# Walking a nanobody through its mutations against a Burkholderiaceae transposase

The target is a transposase from Burkholderiaceae; the sequence shown may be just one of its domains.

Target sequence: MLFPPLRVRMKRKPVRGTLARYEERIVEVLGEARGQRVMIRSIHPDGIERQTAVKWVNLLPLDGQLF

Starting nanobody (VHH), numbered sequentially from its first residue: QVQLQESGGGLVQPGGSLRLSCAASGSDFSIIVMGWYRQVPGKERELVATIPNPDDVMFADSARGRFTISRGNAKNTVYLQMNNLKPEDTAVYYCWSVVRLGPLIQTWGQGTQVTVSS

Predicted starting complex, target first:
């Protein structure tokens, strides 16, 4: 536990505009969805924008800024 | 008005190493995340590594264990250290960033060629 980086879980359902990690992607929360989910979209430039609903507990916070 | 400037590309033998750097410049912005993509002609760009926080990095499977991404001492600069390079690592490497300029925007560098060949 102490040797790999600790990952802080989301403390509450993220609000619209929150940046987060979902799997290996950086995503933006677009709003609420049914069943403890939020709508997200990837901010990576991979062509057609896709929106999907995911369980918000599966998001990791993107806390702080790099510089 | 944010520009990304890559450097460090070149020709290297298999098994060799290169260090790419990317510096962000401009005014009235803050950097949320930086990272690297690569592109082989005729294929889509693919993620190599991102650094949203100095202590937390993300890698594509192809880069894991061979590449390191880090925040440099120079202002707004990140490095991609590439070790044990293989011919399949040959590509144009693009610096990429998400910055806050009021709104959040994505910005890209011009690309730097990495060629791994005997």
């Amino acid at each position: 536990m102490l040797f790999p980086p600790l990952r802080v879980r989301m403390k509450r359902k993220p609000v619209r505009g929150t940046l987060a990690r979902y799997e290996e992607r950086i995503v933006e929360v677009l709003g609420e969805a049914r069943g403890q989910r939020v709508m997200i979209r990837s901010i990576h430039p991979d062509g057609i924008e896709r929106q999907t609903a995911v369980k918000w507990v599966n998001l990791l916070p993107l806390d702080g800024q790099l510089f | 008005q944010v520009q990304l400037q890559e450097s460090g590309g070149g020709l290297v033998q298999p098994g060799g190493s290169l260090r790419l750097s990317c510096a962000a410049s401009g005014s009235d912005f803050s950097i949320i995340v930086m990272g690297w993509y690569r592109q082989v002609p005729g294929k889509e760009r693919e993620l190599v590594a991102t650094i949203p926080n100095p202590d937390d990095v993300m890698f594509a499977d192809s880069a894991r264990g061979r590449f390191t991404i880090s925040r440099g001492n120079a202002k707004n600069t990140v490095y991609l250290q590439m070790n044990n390079l293989k011919p399949e690592d040959t590509a144009v490497y693009y610096c990429w960033s998400v910055v806050r300029l009021g709104p959040l925007i994505q910005t890209w560098g011009q690309g730097t060629q990495v060629t791994v060949s005997s």

Everything that follows, structures and outcomes alike, is an in silico prediction based on how a model rated the interface, not a measurement.

## Step 1: I31V

I31 sits in CDR1 of the binder. The mutation to valine kept the side chain nonpolar and branched but made it slightly smaller. What I31 touched could not be said, because the model did not settle on a placement for the starting design.

The calculation saw about the same binding as before, so the working design stayed as it was. The valine version had no trustworthy placement either. The likely reason for so little movement is that the two side chains are so alike.

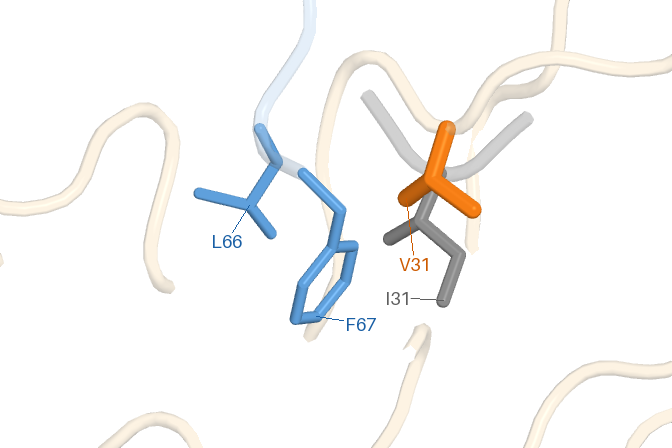
Close-up of I31V beside target residues L66 and F67, with the old side chain in gray, the new one in orange and the target's residues in blue. Here and below, any dashes link polar atoms that lie close in one sampled model; the discussion ignores those that don't recur across predictions.

## Step 2: V33Y + P52S + F59N

This step changed one CDR1 residue and two in CDR2. V33Y put a large aromatic ring in place of a small nonpolar side chain, P52S swapped a rigid proline for a small polar serine, and F59N replaced an aromatic ring with a polar amide. The old contacts were still unknown.

The combination was disfavored by the calculation, and the working design was kept. With no reliable placement before or after, the contacts do not explain the drop, nor can it be pinned on any one of the three.

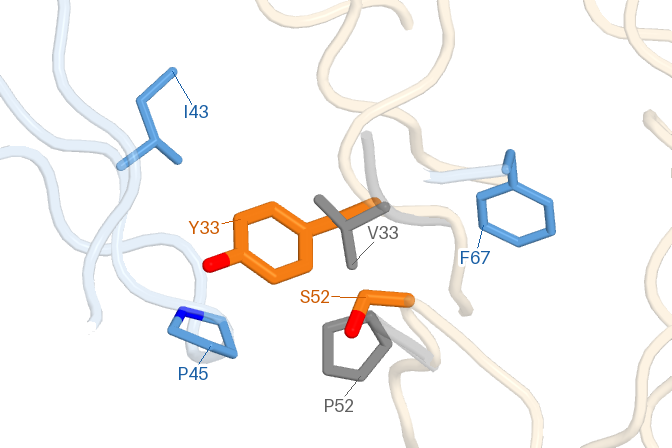
Close-up of V33Y and P52S, with the old binder laid onto the new pose, near target residues I43, P45 and F67.

## Step 3: I31R + P52K + F59W

Two of these mutations brought in positive charge: I31R in CDR1 and P52K in CDR2. The third, F59W, exchanged one aromatic side chain for a larger one. Again, there were no dependable contacts to describe for the old residues.

Computed binding stayed roughly level, and nothing was carried forward. The model still had no firm placement, so the contacts offer no explanation. Gains and losses among the three could also have canceled out.

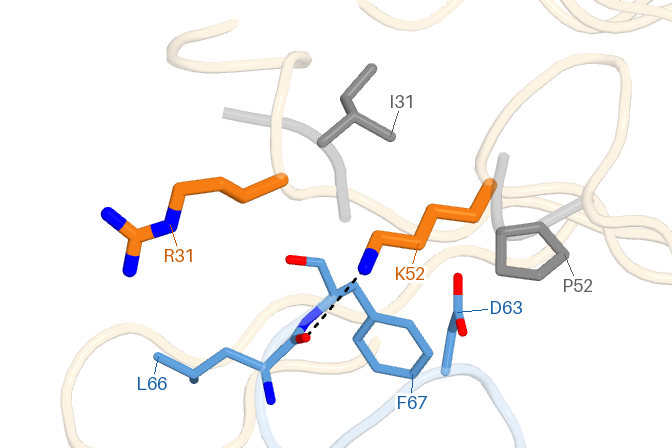
Close-up of I31R and P52K, with the old binder laid onto the new pose, near target residues D63, L66 and F67.

## Step 4: I31S + D55K + M58R

I31S traded a greasy CDR1 side chain for a small polar one. In CDR2, D55K reversed a charge from negative to positive, and M58R replaced a flexible nonpolar side chain with a positively charged one. The old residues had no defined partners on the target.

Computed binding went down, and the working design did not change. No clear placement emerged. One possible factor is the added positive charge, since this target is rich in arginine and lysine, but the step does not separate the three mutations.

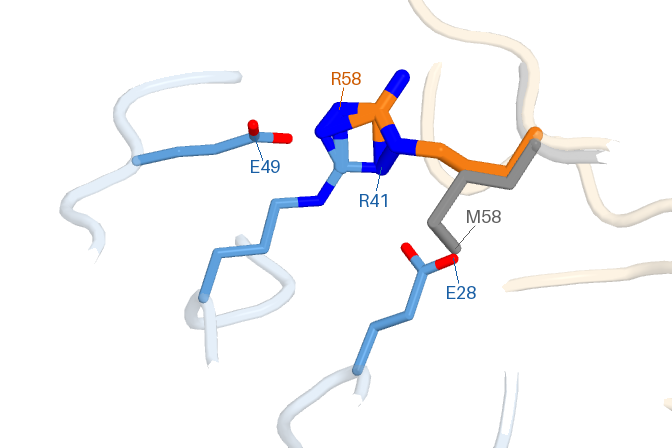
Close-up of M58R, with the old binder laid onto the new pose, near target residues E28, R41 and E49.

## Step 5: P52Y + M58D + V98Q

P52Y introduced an aromatic ring in CDR2, and M58D put a negative charge in the same loop. V98Q, in CDR3, replaced a nonpolar side chain with a polar amide. As before, the old residues had no reliable contacts.

The combination was predicted to boost binding by a large margin, and all three mutations joined the working design. The model now offered a confident placement. Y52 packed against target R21 and I26, D58 formed salt bridges with R7 and R21, and the Q98 side chain hydrogen-bonded to the backbone of I26 while also packing on it. Opposite charges probably helped at D58, though the gain belongs to the trio and cannot be divided.

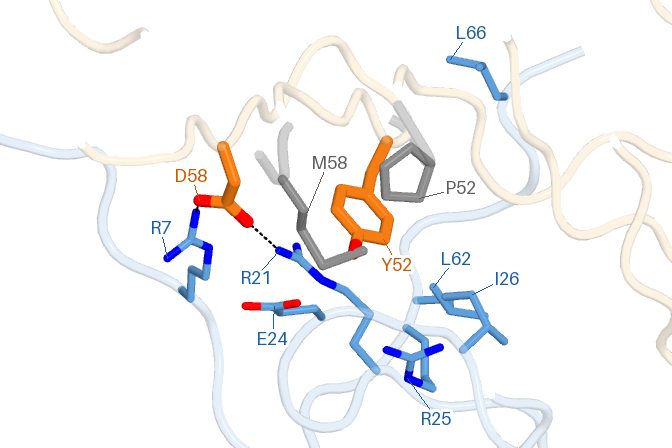
Close-up of P52Y and M58D near target residues R7, R21, E24, R25, I26, L62 and L66.

## Step 6: P54D

P54, in CDR2, packed against target D63. The mutation replaced its compact, uncharged ring with a negatively charged side chain.

This single change was strongly disfavored by the calculation, so P54 stayed. The confident placement was lost, leaving no new contacts to read. The simplest inference is repulsion: an aspartate here would bring negative charge close to the negative charge of D63.

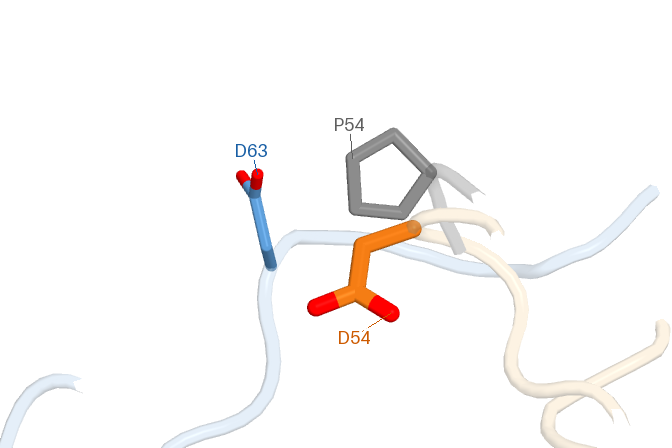
Close-up of P54D, with the variant laid onto the earlier design's pose, near target residue D63.

## Step 7: S30G + P54S + L104K

Three loops' worth of contacts were in play. In CDR1, S30 hydrogen-bonded to and packed on target Q65, and glycine would remove its side chain. In CDR2, P54 rested against D63, and serine would be smaller and polar. In CDR3, L104 packed on L19, I26 and V27 while its backbone hydrogen-bonded to R41, and lysine would bring a charge to that nonpolar spot.

The trio was predicted to diminish binding severely, and the working design was retained. No confident placement survived. A charged lysine is a poor match for a greasy patch, which may have contributed, but this step alone cannot say how much each mutation cost.

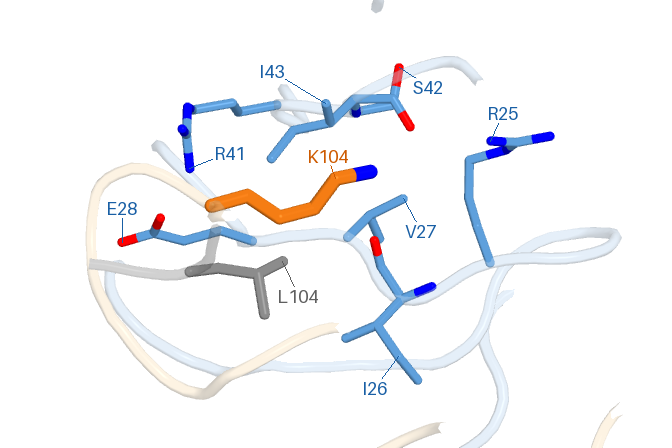
Close-up of L104K, with the variant laid onto the earlier design's pose, near target residues R25, I26, V27, E28, R41, S42 and I43.

## Step 8: P103R

P103, next to L104 in CDR3, had no steady contact with the target. The mutation gave it a long, positively charged side chain.

Computed binding went up greatly, and R103 became part of the working design. The new arginine formed a salt bridge with target E28 and packed on R41, despite sharing that residue's positive charge. Elsewhere, the Q98 side chain gained a hydrogen bond to the backbone of I43. The attraction to E28 probably outweighed the crowding of like charges beside R41.

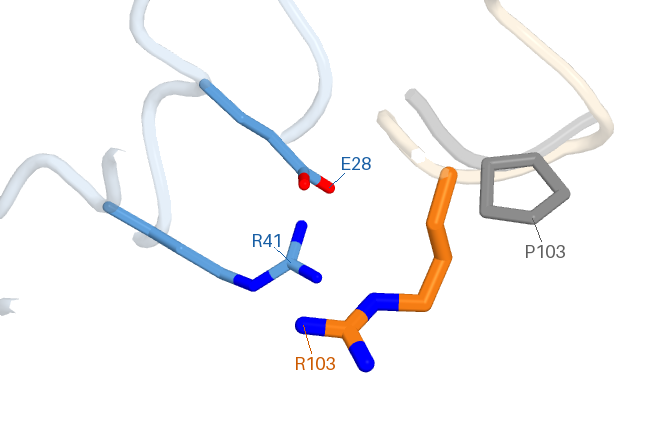
Close-up of P103R near target residues E28 and R41.

## Step 9: Q106Y

Q106, late in CDR3, packed on target I43, and its side chain hydrogen-bonded to the backbone of H44 and P45. Tyrosine is bulkier and aromatic, and lacks glutamine's amide.

The calculation disfavored the change heavily, and Q106 was kept. Y106 packed on I43, H44 and P45, but the hydrogen bonds made by Q106 were gone. The surroundings shifted too: R103 exchanged its salt bridge with E28 for one with E49, R100 lost a hydrogen bond to the backbone of G17, and Q98 turned from the backbone of I43 to I26. More packing apparently did not make up for the lost polar contacts.

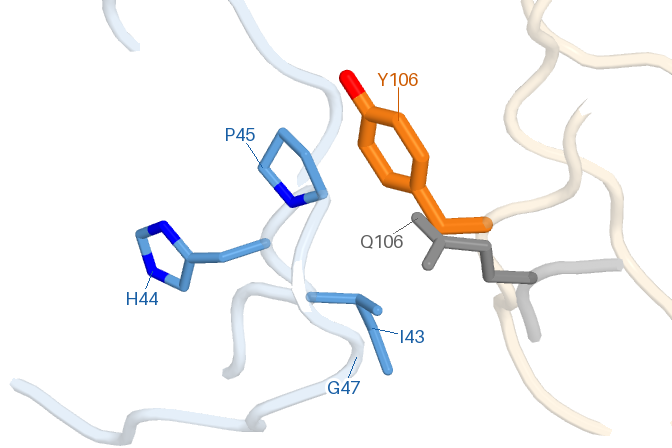
Close-up of Q106Y near target residues I43, H44, P45 and G47.

## Step 10: I31A + R103Y + L104T

I31 now had a visible role, packing on target F67, and alanine would shorten it. R103 held its salt bridge with E28 and lay against R41; tyrosine would remove the charge. L104 packed on L19, I26, E28 and I43, with backbone hydrogen bonds to E28 and R41; threonine is smaller and more polar.

Together they were predicted to weaken binding drastically, so none was adopted. The confident placement disappeared. Each mutation gave up size, charge or greasiness that had been in use, but the step does not show which loss mattered most.

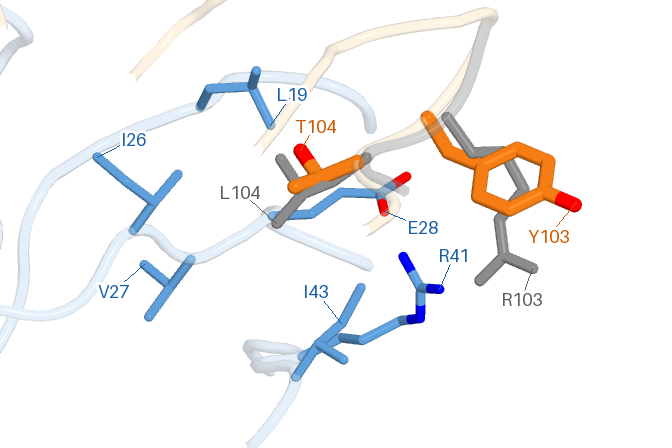
Close-up of L104T and R103Y, with the variant laid onto the earlier design's pose, near target residues L19, I26, V27, E28, R41 and I43.

## Step 11: R103Y

Here the R103 mutation was tried alone. The arginine's salt bridge with E28 and its packing on R41 were at stake, with an uncharged aromatic ring as the replacement.

Computed binding went down plainly, and R103 remained. Y103 made only slight contact with E28 and R41. L104 picked up packing on V27, while R100 lost its hydrogen bond to the backbone of G17. The missing positive charge opposite E28 is the likeliest reason.

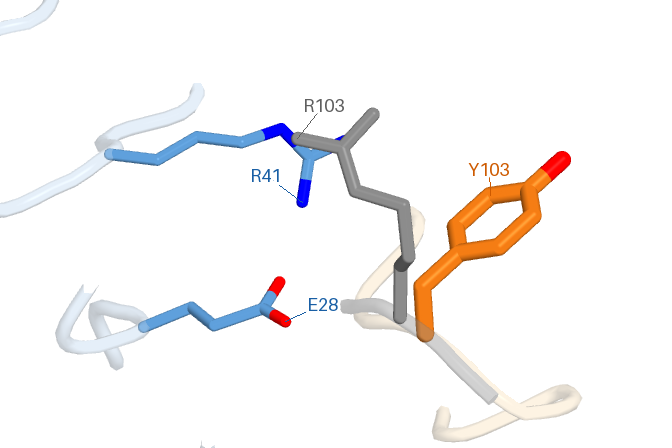
Close-up of R103Y near target residues E28 and R41.

## Step 12: Y52S + D56S + L104I

In CDR2, Y52 packed on target R21 and I26 and shared a backbone-to-backbone hydrogen bond with L66, while D56 formed a salt bridge with R21. Serine would remove the ring from one and the charge from the other. In CDR3, L104I kept a nonpolar side chain of the same size but moved its branch point.

The calculation came out strongly against the set, and the working design was unchanged. No reliable placement remained. Losing the D56 charge opposite R21 is a plausible part of the cost, but the three effects cannot be separated.

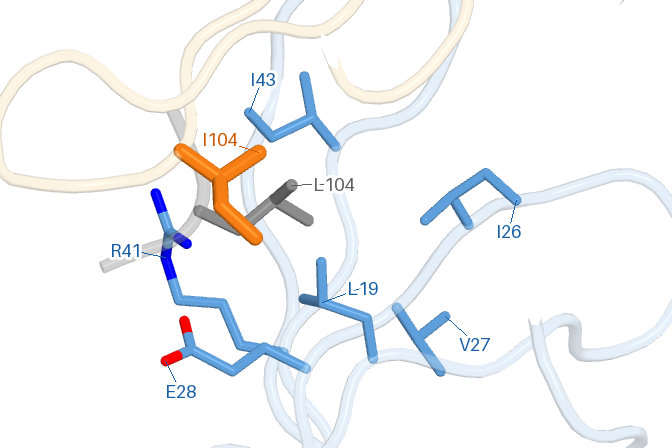
Close-up of L104I near target residues L19, I26, V27, E28, R41 and I43.

## Step 13: L104K

This step tested lysine at 104 by itself. L104 packed on target L19, I26, E28 and I43, and its backbone hydrogen-bonded to E28 and R41.

The single mutation was predicted to diminish binding sharply, so leucine stayed. The model lost its confident placement. Lysine's charge probably sat badly among the nonpolar side chains of L19, I26 and I43.

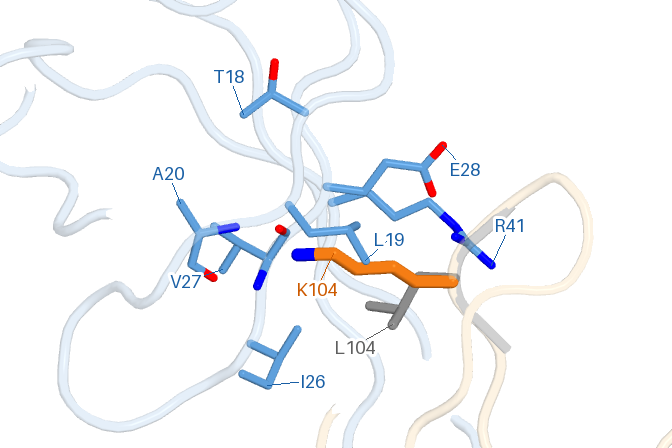
Close-up of L104K, with the variant laid onto the earlier design's pose, near target residues T18, L19, A20, I26, V27, E28 and R41.

## Step 14: V33A + Y52T + P54D

V33 packed on target I26, and alanine would leave less surface to do so. Y52 packed on R21 and I26 and had its backbone link to L66; threonine would replace the ring with a small side chain. P54 now only grazed Q65 and L66, and aspartate would add a negative charge.

Computed binding fell steeply, and all three were left out. No confident placement was found. P54D had already been harmful alone, in an earlier version of the design, so it may account for much of this result; the other two cannot be judged from it.

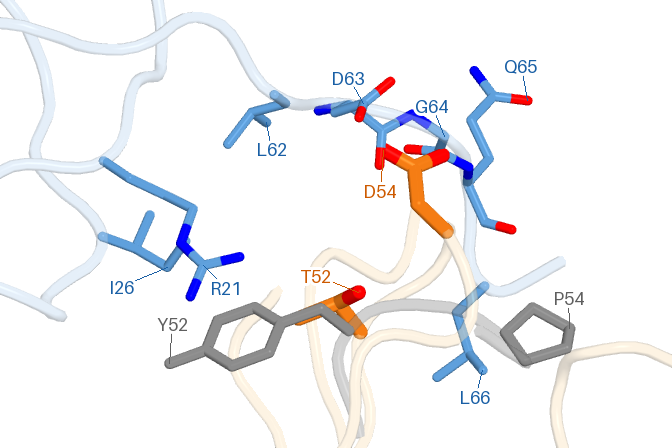
Close-up of Y52T and P54D, with the variant laid onto the earlier design's pose, near target residues R21, I26, L62, D63, G64, Q65 and L66.

## Step 15: L104H

Histidine was next at 104, a ring-shaped but more polar replacement for the leucine that packed on L19, I26, E28 and I43 and made backbone hydrogen bonds to E28 and R41.

The change was heavily disfavored by the calculation, and L104 held its place. H104 still packed on L19, I26 and I43, but its backbone hydrogen bonds were gone. R103 lost both its salt bridge with E28 and its packing on R41, and Y52 lost its backbone link to L66. D58 regained a salt bridge with R7, and Q98 packed on I26. Histidine's polarity likely suited this greasy spot less well than leucine.

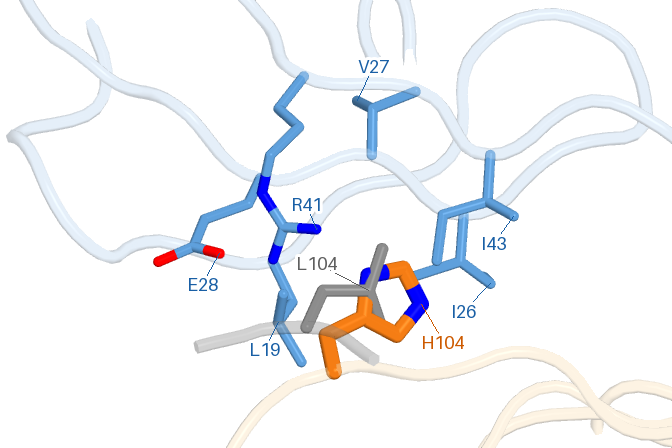
Close-up of L104H near target residues L19, I26, V27, E28, R41 and I43.

## Step 16: V33T

V33 packed on target I26. Threonine is nearly the same size and shape but carries a polar hydroxyl group.

Computed binding went down, and valine was kept. T33 still packed on I26, so the direct contact does not explain the result. Around it, Y52 lost its backbone bond to L66, R100 lost its bond to the backbone of G17, and Q98 shifted from I43 to I26, while D58 gained a salt bridge with R7. A hydroxyl against a nonpolar isoleucine may be a slight mismatch.

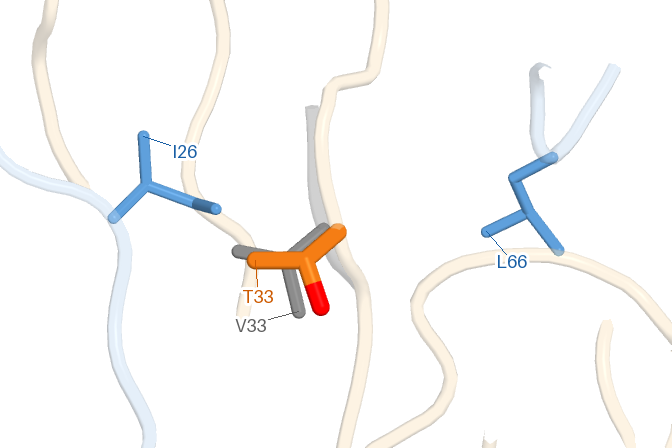
Close-up of V33T near target residues I26 and L66.

## The overall best design

The best design was the one reached at step 8, carrying P52Y + M58D + V98Q + P103R. It was predicted to bind far better than the start.

Final nanobody sequence: QVQLQESGGGLVQPGGSLRLSCAASGSDFSIIVMGWYRQVPGKERELVATIYNPDDVDFADSARGRFTISRGNAKNTVYLQMNNLKPEDTAVYYCWSQVRLGRLIQTWGQGTQVTVSS

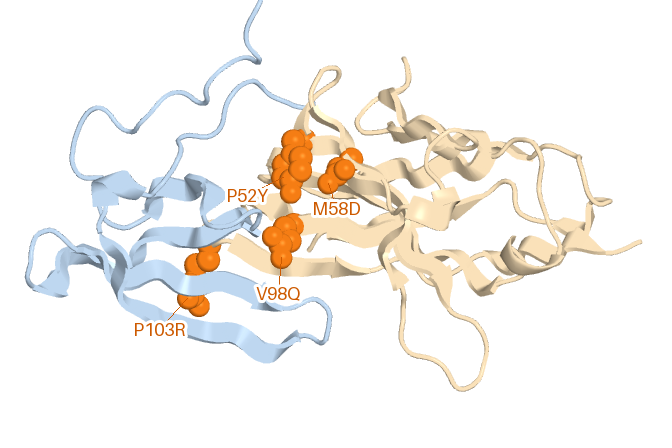
The whole final complex, with the target in pale blue, the binder in pale orange and the side chains that differ from the start shown as orange spheres.

## What this target wants from a binder

The predictions favor a greasy center with matched polar contacts around it. Position 104 is the clearest case: leucine reaches target L19, I26 and I43, and lysine or histidine alone was very costly. Threonine and isoleucine also failed there, but only in combinations. V33 adds to the nonpolar contact on I26, and even threonine was worse.

Around that center, charge should be matched. A positive side chain at 103 suits E28, and losing it to tyrosine hurt. A negative one at 56 faces R21, though its loss was tested only alongside other changes. D58 arrived with a large gain, but its salt bridges are absent from the final interface, so its own value is uncertain. At 54, the predictions favor uncharged proline and warn against aspartate near D63.

Position 106 favors glutamine, whose side chain can hydrogen-bond to the backbone of H44 and P45; tyrosine's extra bulk was no substitute. Tyrosine at 52 packs well on R21 and I26, and Q98 reaches the backbone of I43, but both came in together with M58D, so their separate worth remains open.